A loop phenylalanine, surrounded by side chains from the starting nanobody, is the landmark of this site on a DUF1364 family protein from Comamonadaceae.

Target sequence: MTFARKPYERKPQPLYAPMHRTGSYAKPAPAAAIAKTEPKRNPHLLSMARGQSCVLRVEEVCNRDPATVVAAHSNLGIHGKAGARKADDQYHVHACSACHQWLDQGPAPAAIKECAFMAGHLWMVDMWRGIVAGFLDGTPKDRAAAQWALDQLNATPAGQGDLE

Starting nanobody: QVQLVESGGGLVQAGGSLRLSCTASGRTSDIYTMAWFRQAPGKERDRVSAINWKRGNTWYHDSVKGRFTISRDNAKNTVYLQMNSLKPEDTAVYYCAASRKAFGFNWWDFDYWGQGTQVTVSS

Predicted starting complex, target first:
């Protein structure tokens, strides 16, 4: 599947992660506008996980049971995780109970878990883009929540409304 | 509970056109998305195009945008893929697929699959 090689396609637009993953370059830009110390929360966005597929799909871990899927937050500090404070809500993936437990408590090295989360999060952004464009079925609340997530990530496709 | 049958594949010269059809039968009221995937030998299955079953909104992979058109005939429960300006790299088995998930977009979200139809584009 070549989908993963094309991270949001269209233009070299800010991805949810790239500017933030590796350097100081990403750090000043995404935090400046709104993301001070206040946690970013969108309960409706999290509720959209019900009945969806697990996007982590960890080999030999995933139970592939949509009934167990929840919104699983990132464990990375750069996503707002700190002690008991959860990461901001735009930083979550749809994960089945088994993959969620693996992500939070599994024995794999942190780097492996981080790669799995980031790969799953790319699929989340693609889904949110499809909802906002009206391609994927969503209620007006679903569309507003997906748009909110893309705004927080600066991941709305620039100048390309082809999905509508 | 849904059966998908593709047709329309074949051999065509580069620059030519083909029209694929996919007829859905059975309990189609639960379908949210129909899509065309393709798989070339030794490669993973790629999403080519998709259509929202009820609303008709469409999606295209960048490599086919402007050349391929997906459409739906509601009366016939049929989805079409009009493929124009075909290139050798379009050679693959094309699969029709349907998803019952409102946010289904990745291949693992698709519950029903056709058997596939071969498209071969010669140079």
């Amino acid at each position: 599947m070549t989908f993963a090689r094309k991270p949001y396609e269209r233009k070299p637009q800010p991805l949810y992660a790239p500017m933030h993953r590796t350097g100081s370059y990403a750090k000043p830009a995404p935090a400046a506008a709104i993301a001070k110390t206040e946690p970013k929360r969108n309960p409706h966005l999290l509720s959209m996980a019900r009945g969806q597929s697990c996007v982590l799909r960890v080999e030999e871990v995933c139970n592939r049971d949509p009934a167990t899927v929840v919104a699983a937050h990132s464990n990375l500090g750069i996503h707002g995780k700190a002690g008991a404070r959860k990461a901001d809500d735009q930083y979550h993936v749809h994960a089945c109970s088994a993959c969620h437990q693996w992500l939070d408590q599994g024995p794999a090295p942190a780097a492996i878990k981080e790669c799995a989360f980031m790969a799953g999060h790319l699929w989340m952004v693609d889904m949110w883009r499809g909802i906002v464009a009206g391609f994927l079925d969503g209620t007006p609340k679903d569309r507003a929540a997906a748009q909110w997530a893309l705004d927080q990530l600066n991941a709305t496709p620039a100048g390309q409304g082809d999905l509508e | 509970q849904v059966q998908l049958v593709e047709s329309g594949g074949g051999l065509v010269q580069a620059g030519g056109s083909l029209r694929l059809s996919c007829t859905a039968s059975g309990r189609t009221s639960d379908i949210y998305t129909m899509a065309w995937f393709r798989q070339a030998p030794g490669k993973e299955r790629d999403r080519v195009s998709a259509i929202n079953w009820k609303r008709g909104n469409t999606w295209y992979h960048d490599s086919v945008k402007g050349r391929f058109t997906i459409s739906r005939d509601n009366a016939k429960n049929t989805v079409y893929l009009q493929m124009n300006s075909l290139k050798p790299e379009d050679t693959a088995v094309y699969y029709c697929a349907a998803s019952r998930k409102a946010f289904g977009f990745n291949w693992w979200d698709f519950d029903y699959w056709g058997q596939g139809t071969q498209v071969t584009v010669s140079s």

That landmark is target Phe135, with numbering sequential along each chain rather than by an antibody scheme. All structures and outcomes here are computed, and none comes from an experiment.

The first variant makes the replacement F103W in CDR3, where the phenylalanine lies against target Met48, Gln52, Met127, Ile131, Asp137 and Asp142. Predicted affinity is higher, and the replacement is kept. Tryptophan occupies the same pocket, reaches target Leu136 and hydrogen-bonds to the Asp137 backbone. Its larger ring and NH donor probably outweigh the contacts lost elsewhere.

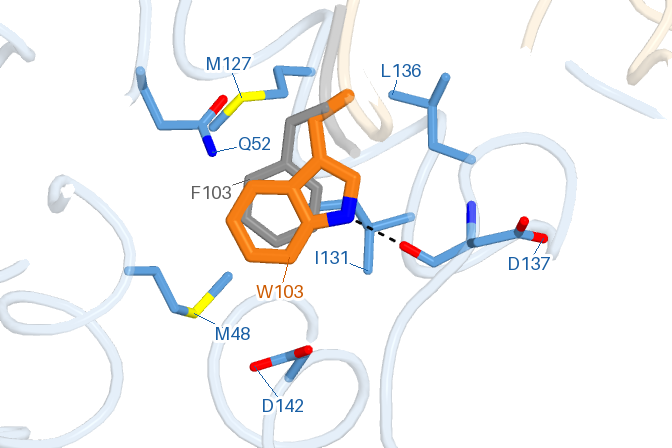
F103W among target Met48, Met127, Leu136 and Asp137, with the old side chain gray, the new one orange and target residues blue. In every panel, a dashed line is a polar contact in that particular model; the text counts only contacts that most of the models share.

F105Y and N106V alter two CDR3 residues: Phe105, resting on target Asp126, Phe135 and Leu136, and Asn106, resting on target Trp123. The pair is predicted to weaken binding greatly. Valine still meets Trp123, but the pose shifts and tyrosine moves to target Val55, Trp123 and Met127. Its hydroxyl may be hard to accommodate, though either replacement could be responsible.

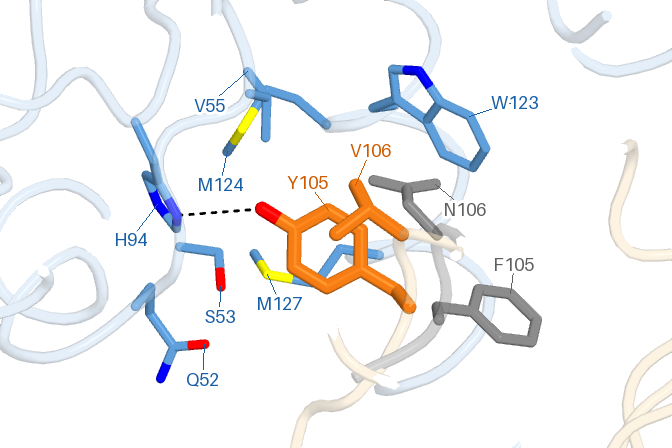
F105Y and N106V beside target Val55, Trp123 and Met127.

T33Y enlarges a CDR1 threonine that touches target Phe135. This variant is less likely to bind, by the model. Tyrosine adds contact with target Leu136 and a hydrogen bond to the Asp137 backbone, but the binder moves, suggesting that the ring fits only at a cost.

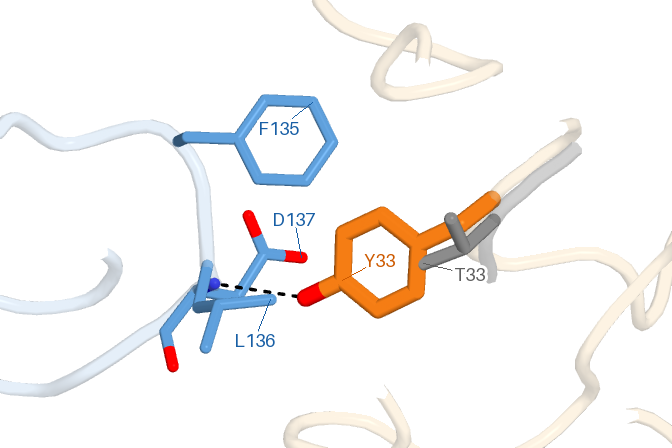
T33Y with target Phe135, Leu136 and Asp137.

T58R changes a CDR2 residue that grazes target Phe135 and Leu163, while W108Q removes a CDR3 ring from target Val55, Arg57 and Trp123. Predicted affinity is far lower. The model cannot place this binder reliably, so lost aromatic packing is a plausible but unconfirmed cause.

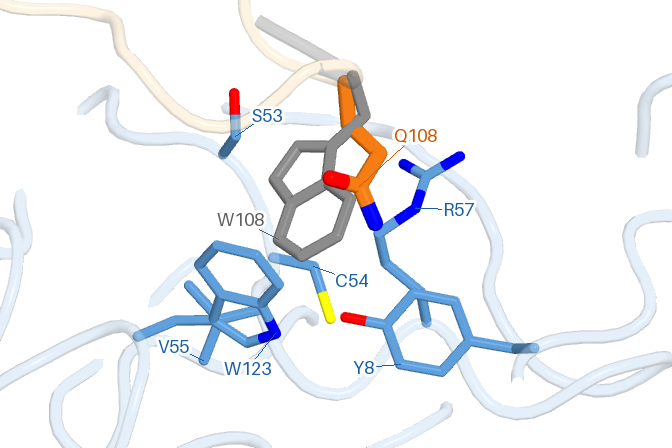
W108Q, laid onto the earlier design's pose, near target Val55, Arg57 and Trp123.

N52T replaces a CDR2 asparagine that hydrogen-bonds to target Asp137 and the Phe135 backbone. It is expected to reduce affinity sharply. Threonine merely leans on Phe135, and in the shifted pose binder Thr33 leaves that ring and binder Arg55 loses its salt bridge to Asp137. The amide appears to hold CDR2 in register with the target loop.

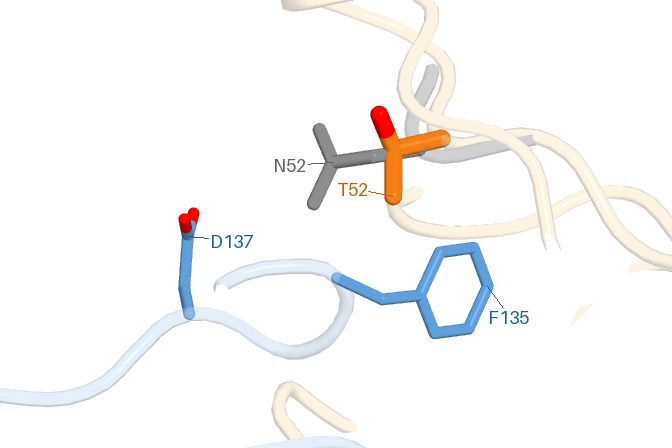
N52T with target Phe135 and Asp137.

In CDR3, W107R exchanges a tryptophan that only brushes target Arg57. The replacement is predicted to be harmless, but brings no gain and is not kept. Arginine finds no lasting partner, which suggests that this position contributes little.

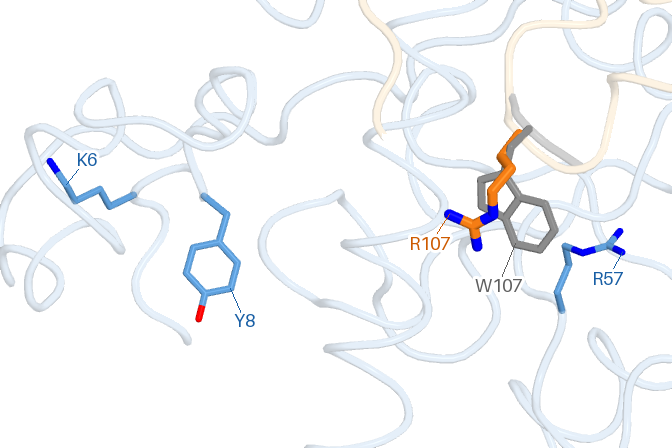
W107R near target Lys6, Tyr8 and Arg57.

G56K, at a CDR2 position without steady target contact, comes with N106Y, whose asparagine meets target Trp123. Together they are predicted to weaken binding. Lysine stays unengaged, and tyrosine adds a hydrogen bond to the Trp123 backbone. However, binder framework Arg47 loses its salt bridge to target Asp126, perhaps the more valuable interaction.

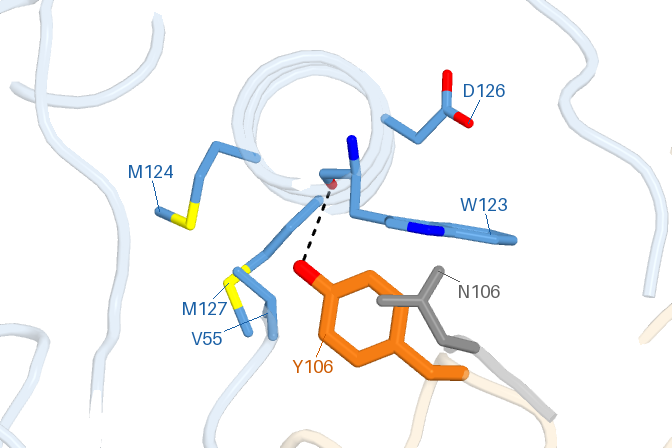
N106Y beside target Trp123, Asp126 and Met127.

Y32R in CDR1 and A102R in CDR3 replace residues that skim target Asp137, the alanine also skimming Leu136. The pair is expected to enhance affinity and joins Trp103 in the best design so far. As the pose adjusts, binder Arg102 forms a salt bridge with target Asp142, while Arg32 remains at the edge of Asp137. Positive charge probably suits this acidic patch, although neither arginine is tested alone.

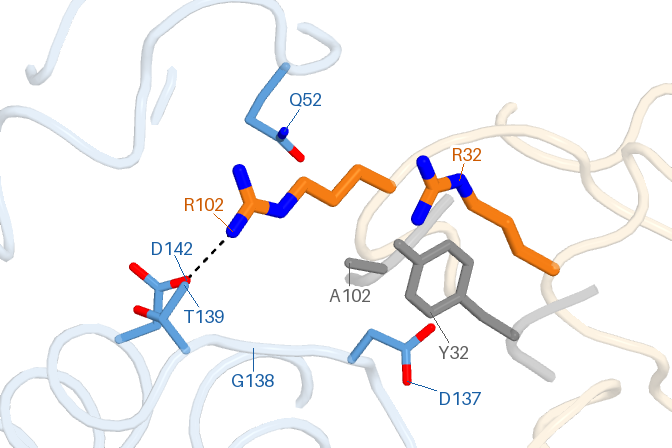
Y32R and A102R with target Gln52, Asp137 and Asp142.

R102H replaces the arginine paired with target Asp142, and G104T adds a side chain to a CDR3 glycine lightly touching target Leu136. Predicted affinity falls. The salt bridge is gone and both new residues make only glancing contacts, so lost charge or an altered loop shape could explain it.

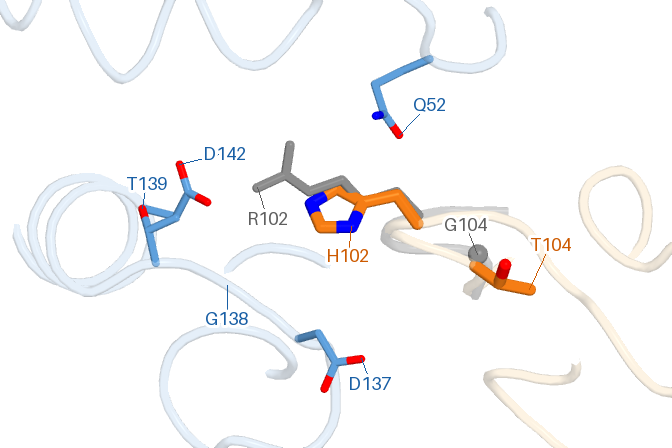
R102H and G104T near target Gln52, Asp137 and Asp142.

T33I and F105L change the threonine on target Phe135 and the phenylalanine on target Asp126, Phe135 and Leu136. Predicted binding is about level with the best design so far, which stands. Leucine keeps the ring's partners, while isoleucine sits loosely and binder Arg102 loses its salt bridge. The contacts do not show why these losses are tolerated.

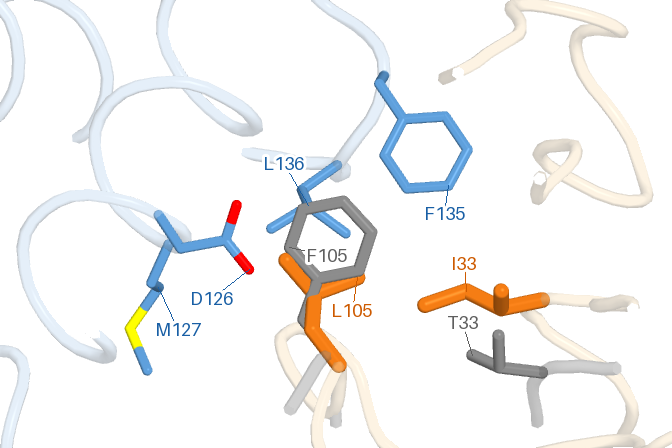
T33I and F105L with target Asp126, Phe135 and Leu136.

F105L is next paired with G104P, replacing the same phenylalanine and the glycine beside target Leu136. This combination is predicted to strengthen binding, and both replacements are carried forward. Proline hardly engages the target, but leucine now settles on target Trp123 and Met127. Since leucine did not move there alongside T33I, proline may shape the loop to present it to this helix.

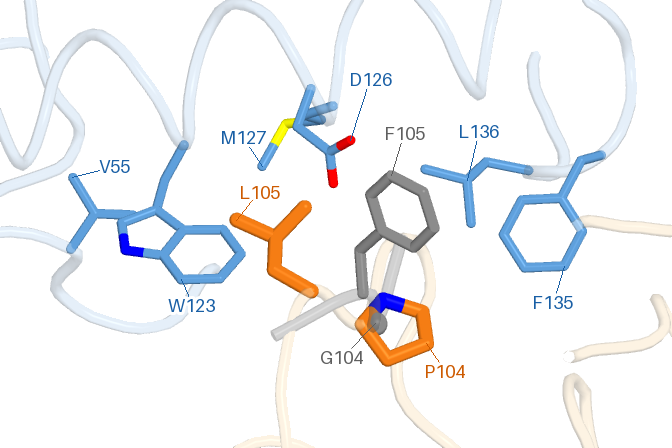
G104P and F105L with target Trp123, Met127, Phe135 and Leu136.

K101R and N106R put arginines in CDR3, where lysine grazes target Ser53 and asparagine touches target Trp123. Predicted affinity is essentially unchanged, and neither is adopted. Binder Arg101 hydrogen-bonds to Ser53 and Arg106 stays on Trp123. The new bond may do little more than replace one to water.

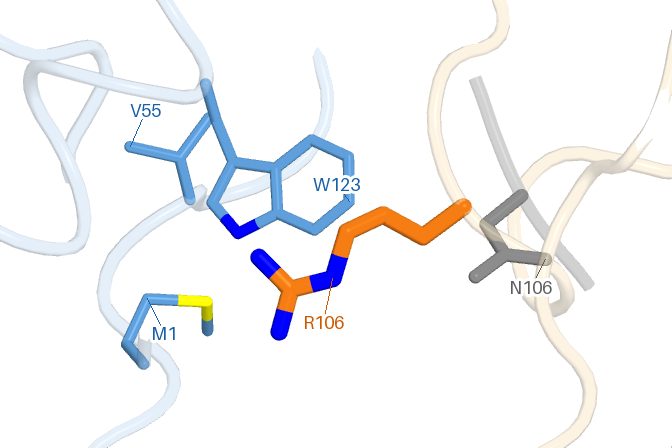
N106R near target Met1, Val55 and Trp123.

The same K101R replacement near target Ser53 now accompanies W108G, which strips the side chain lying on target Arg57 and Trp123. The model makes this variant less likely to bind. Glycine has no stable contact, though binder Asn106 and Asp109 pick up polar interactions with Arg57. Because K101R was tolerated before and again bonds to Ser53, the missing ring is the likelier cause.

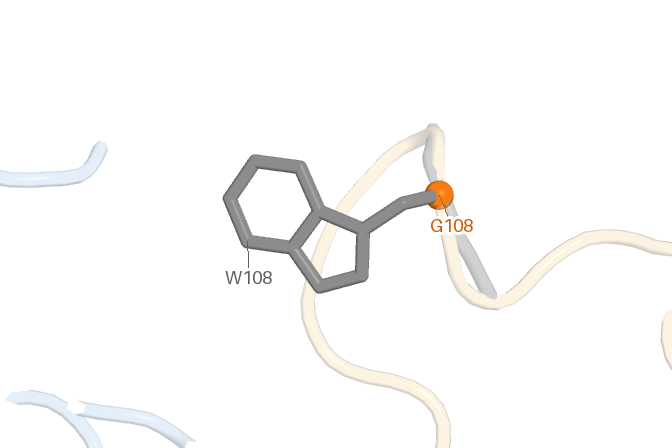
W108G, with the old binder laid onto the new pose.

N106S shortens the residue on target Trp123, and D109T replaces a CDR3 aspartate hydrogen-bonded to target Ser53. The predicted effect is neutral, so the pair is left behind. Serine still touches Trp123, while threonine gives up the bond. New packing of binder Pro104 on target Leu136 and binder Trp107 on target Arg57 may compensate.

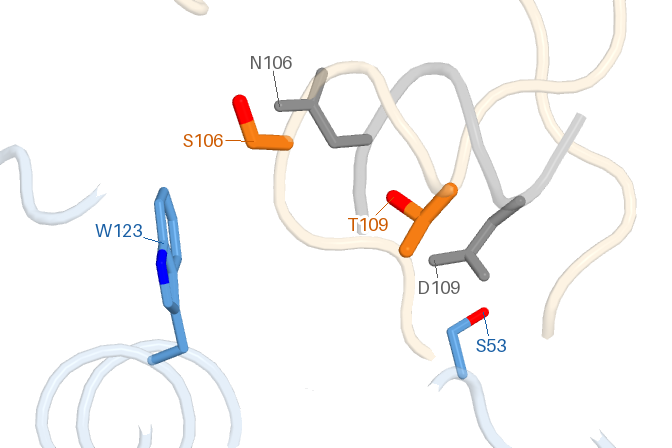
N106S and D109T with target Ser53 and Trp123.

K101H and R102F replace the lysine near target Ser53 and the arginine that now hydrogen-bonds to the target Met48 backbone. They are predicted to be very harmful to binding. In a shifted pose, histidine brushes target Arg5, phenylalanine meets target Phe3, and binder Leu105 leaves target Trp123. Exchanging flexible, charged side chains for rings may unseat CDR3.

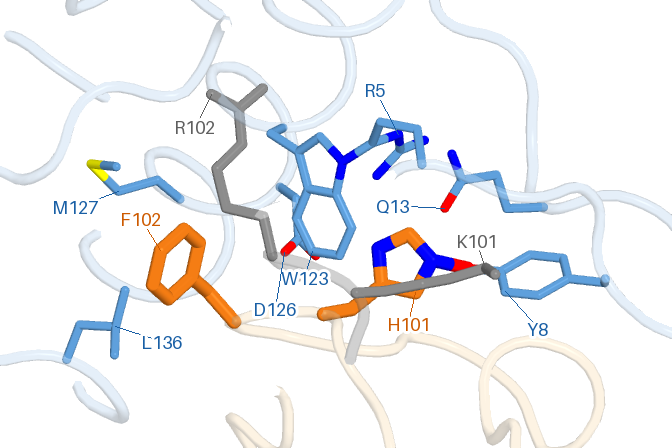
K101H and R102F, with the old binder laid onto the new pose, alongside target Arg5, Tyr8 and Trp123.

In CDR2, I51E changes a residue at the fringe of target Phe135, and R55K changes an arginine close to the like-charged target Arg143. Predicted affinity holds steady, and neither is retained. Glutamate stays peripheral and lysine preserves the charge, so the interface probably feels little difference.

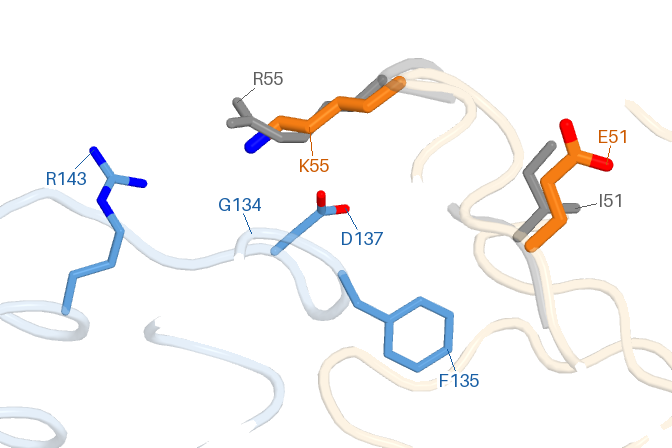
I51E and R55K near target Phe135, Asp137 and Arg143.

W108D puts an acid in place of the ring on target Arg57 and Trp123. It is expected to reduce affinity. Aspartate forms salt bridges with target Arg57 and Arg64, and binder Asp109 also pairs with Arg57, but these apparently cannot make up for broad aromatic packing.

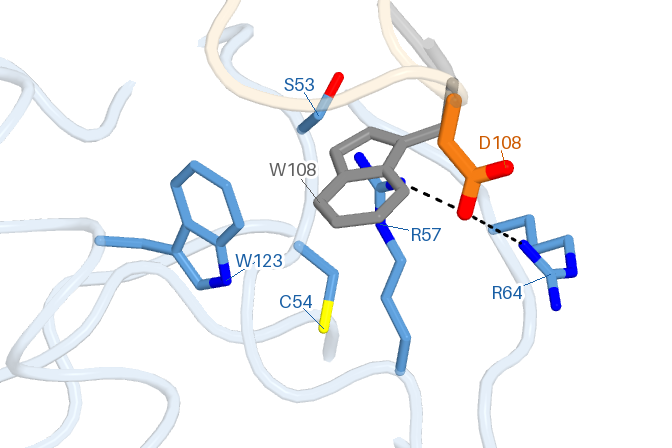
W108D with target Arg57, Arg64 and Trp123.

The best design overall carries Y32R, A102R, F103W, G104P and F105L. Its interface is confidently modelled, and its predicted affinity is far higher than that of the starting nanobody.

Final sequence: QVQLVESGGGLVQAGGSLRLSCTASGRTSDIRTMAWFRQAPGKERDRVSAINWKRGNTWYHDSVKGRFTISRDNAKNTVYLQMNSLKPEDTAVYYCAASRKRWPLNWWDFDYWGQGTQVTVSS

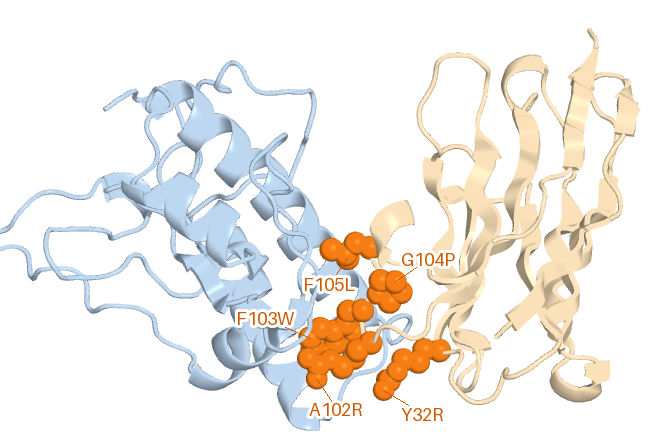
The final complex, with the target pale blue, the binder pale orange and side chains that differ from the start as orange spheres.

The predictions favor a binder with tryptophan at 103, filling the pocket lined by target Met48, Met127 and Ile131, and another at 108 against target Arg57 and Trp123. Around target Phe135, they favor the hydrogen-bonding amide of binder Asn52 and a compact residue at 33. Two further features are supported as pairs: binder Pro104 with Leu105, which reaches the target helix, and arginines at 32 and 102 near acidic target Asp137 and Asp142. The salt bridge from binder Arg47 to target Asp126 also seems worth preserving, while binder positions 51, 107 and 109 tolerate the replacements tried. The predictions argue against tyrosine at 33, threonine at 52, rings in place of Arg102, the Tyr105 and Val106 pairing, and trading Trp108 for a small or polar residue, even one that gains salt bridges.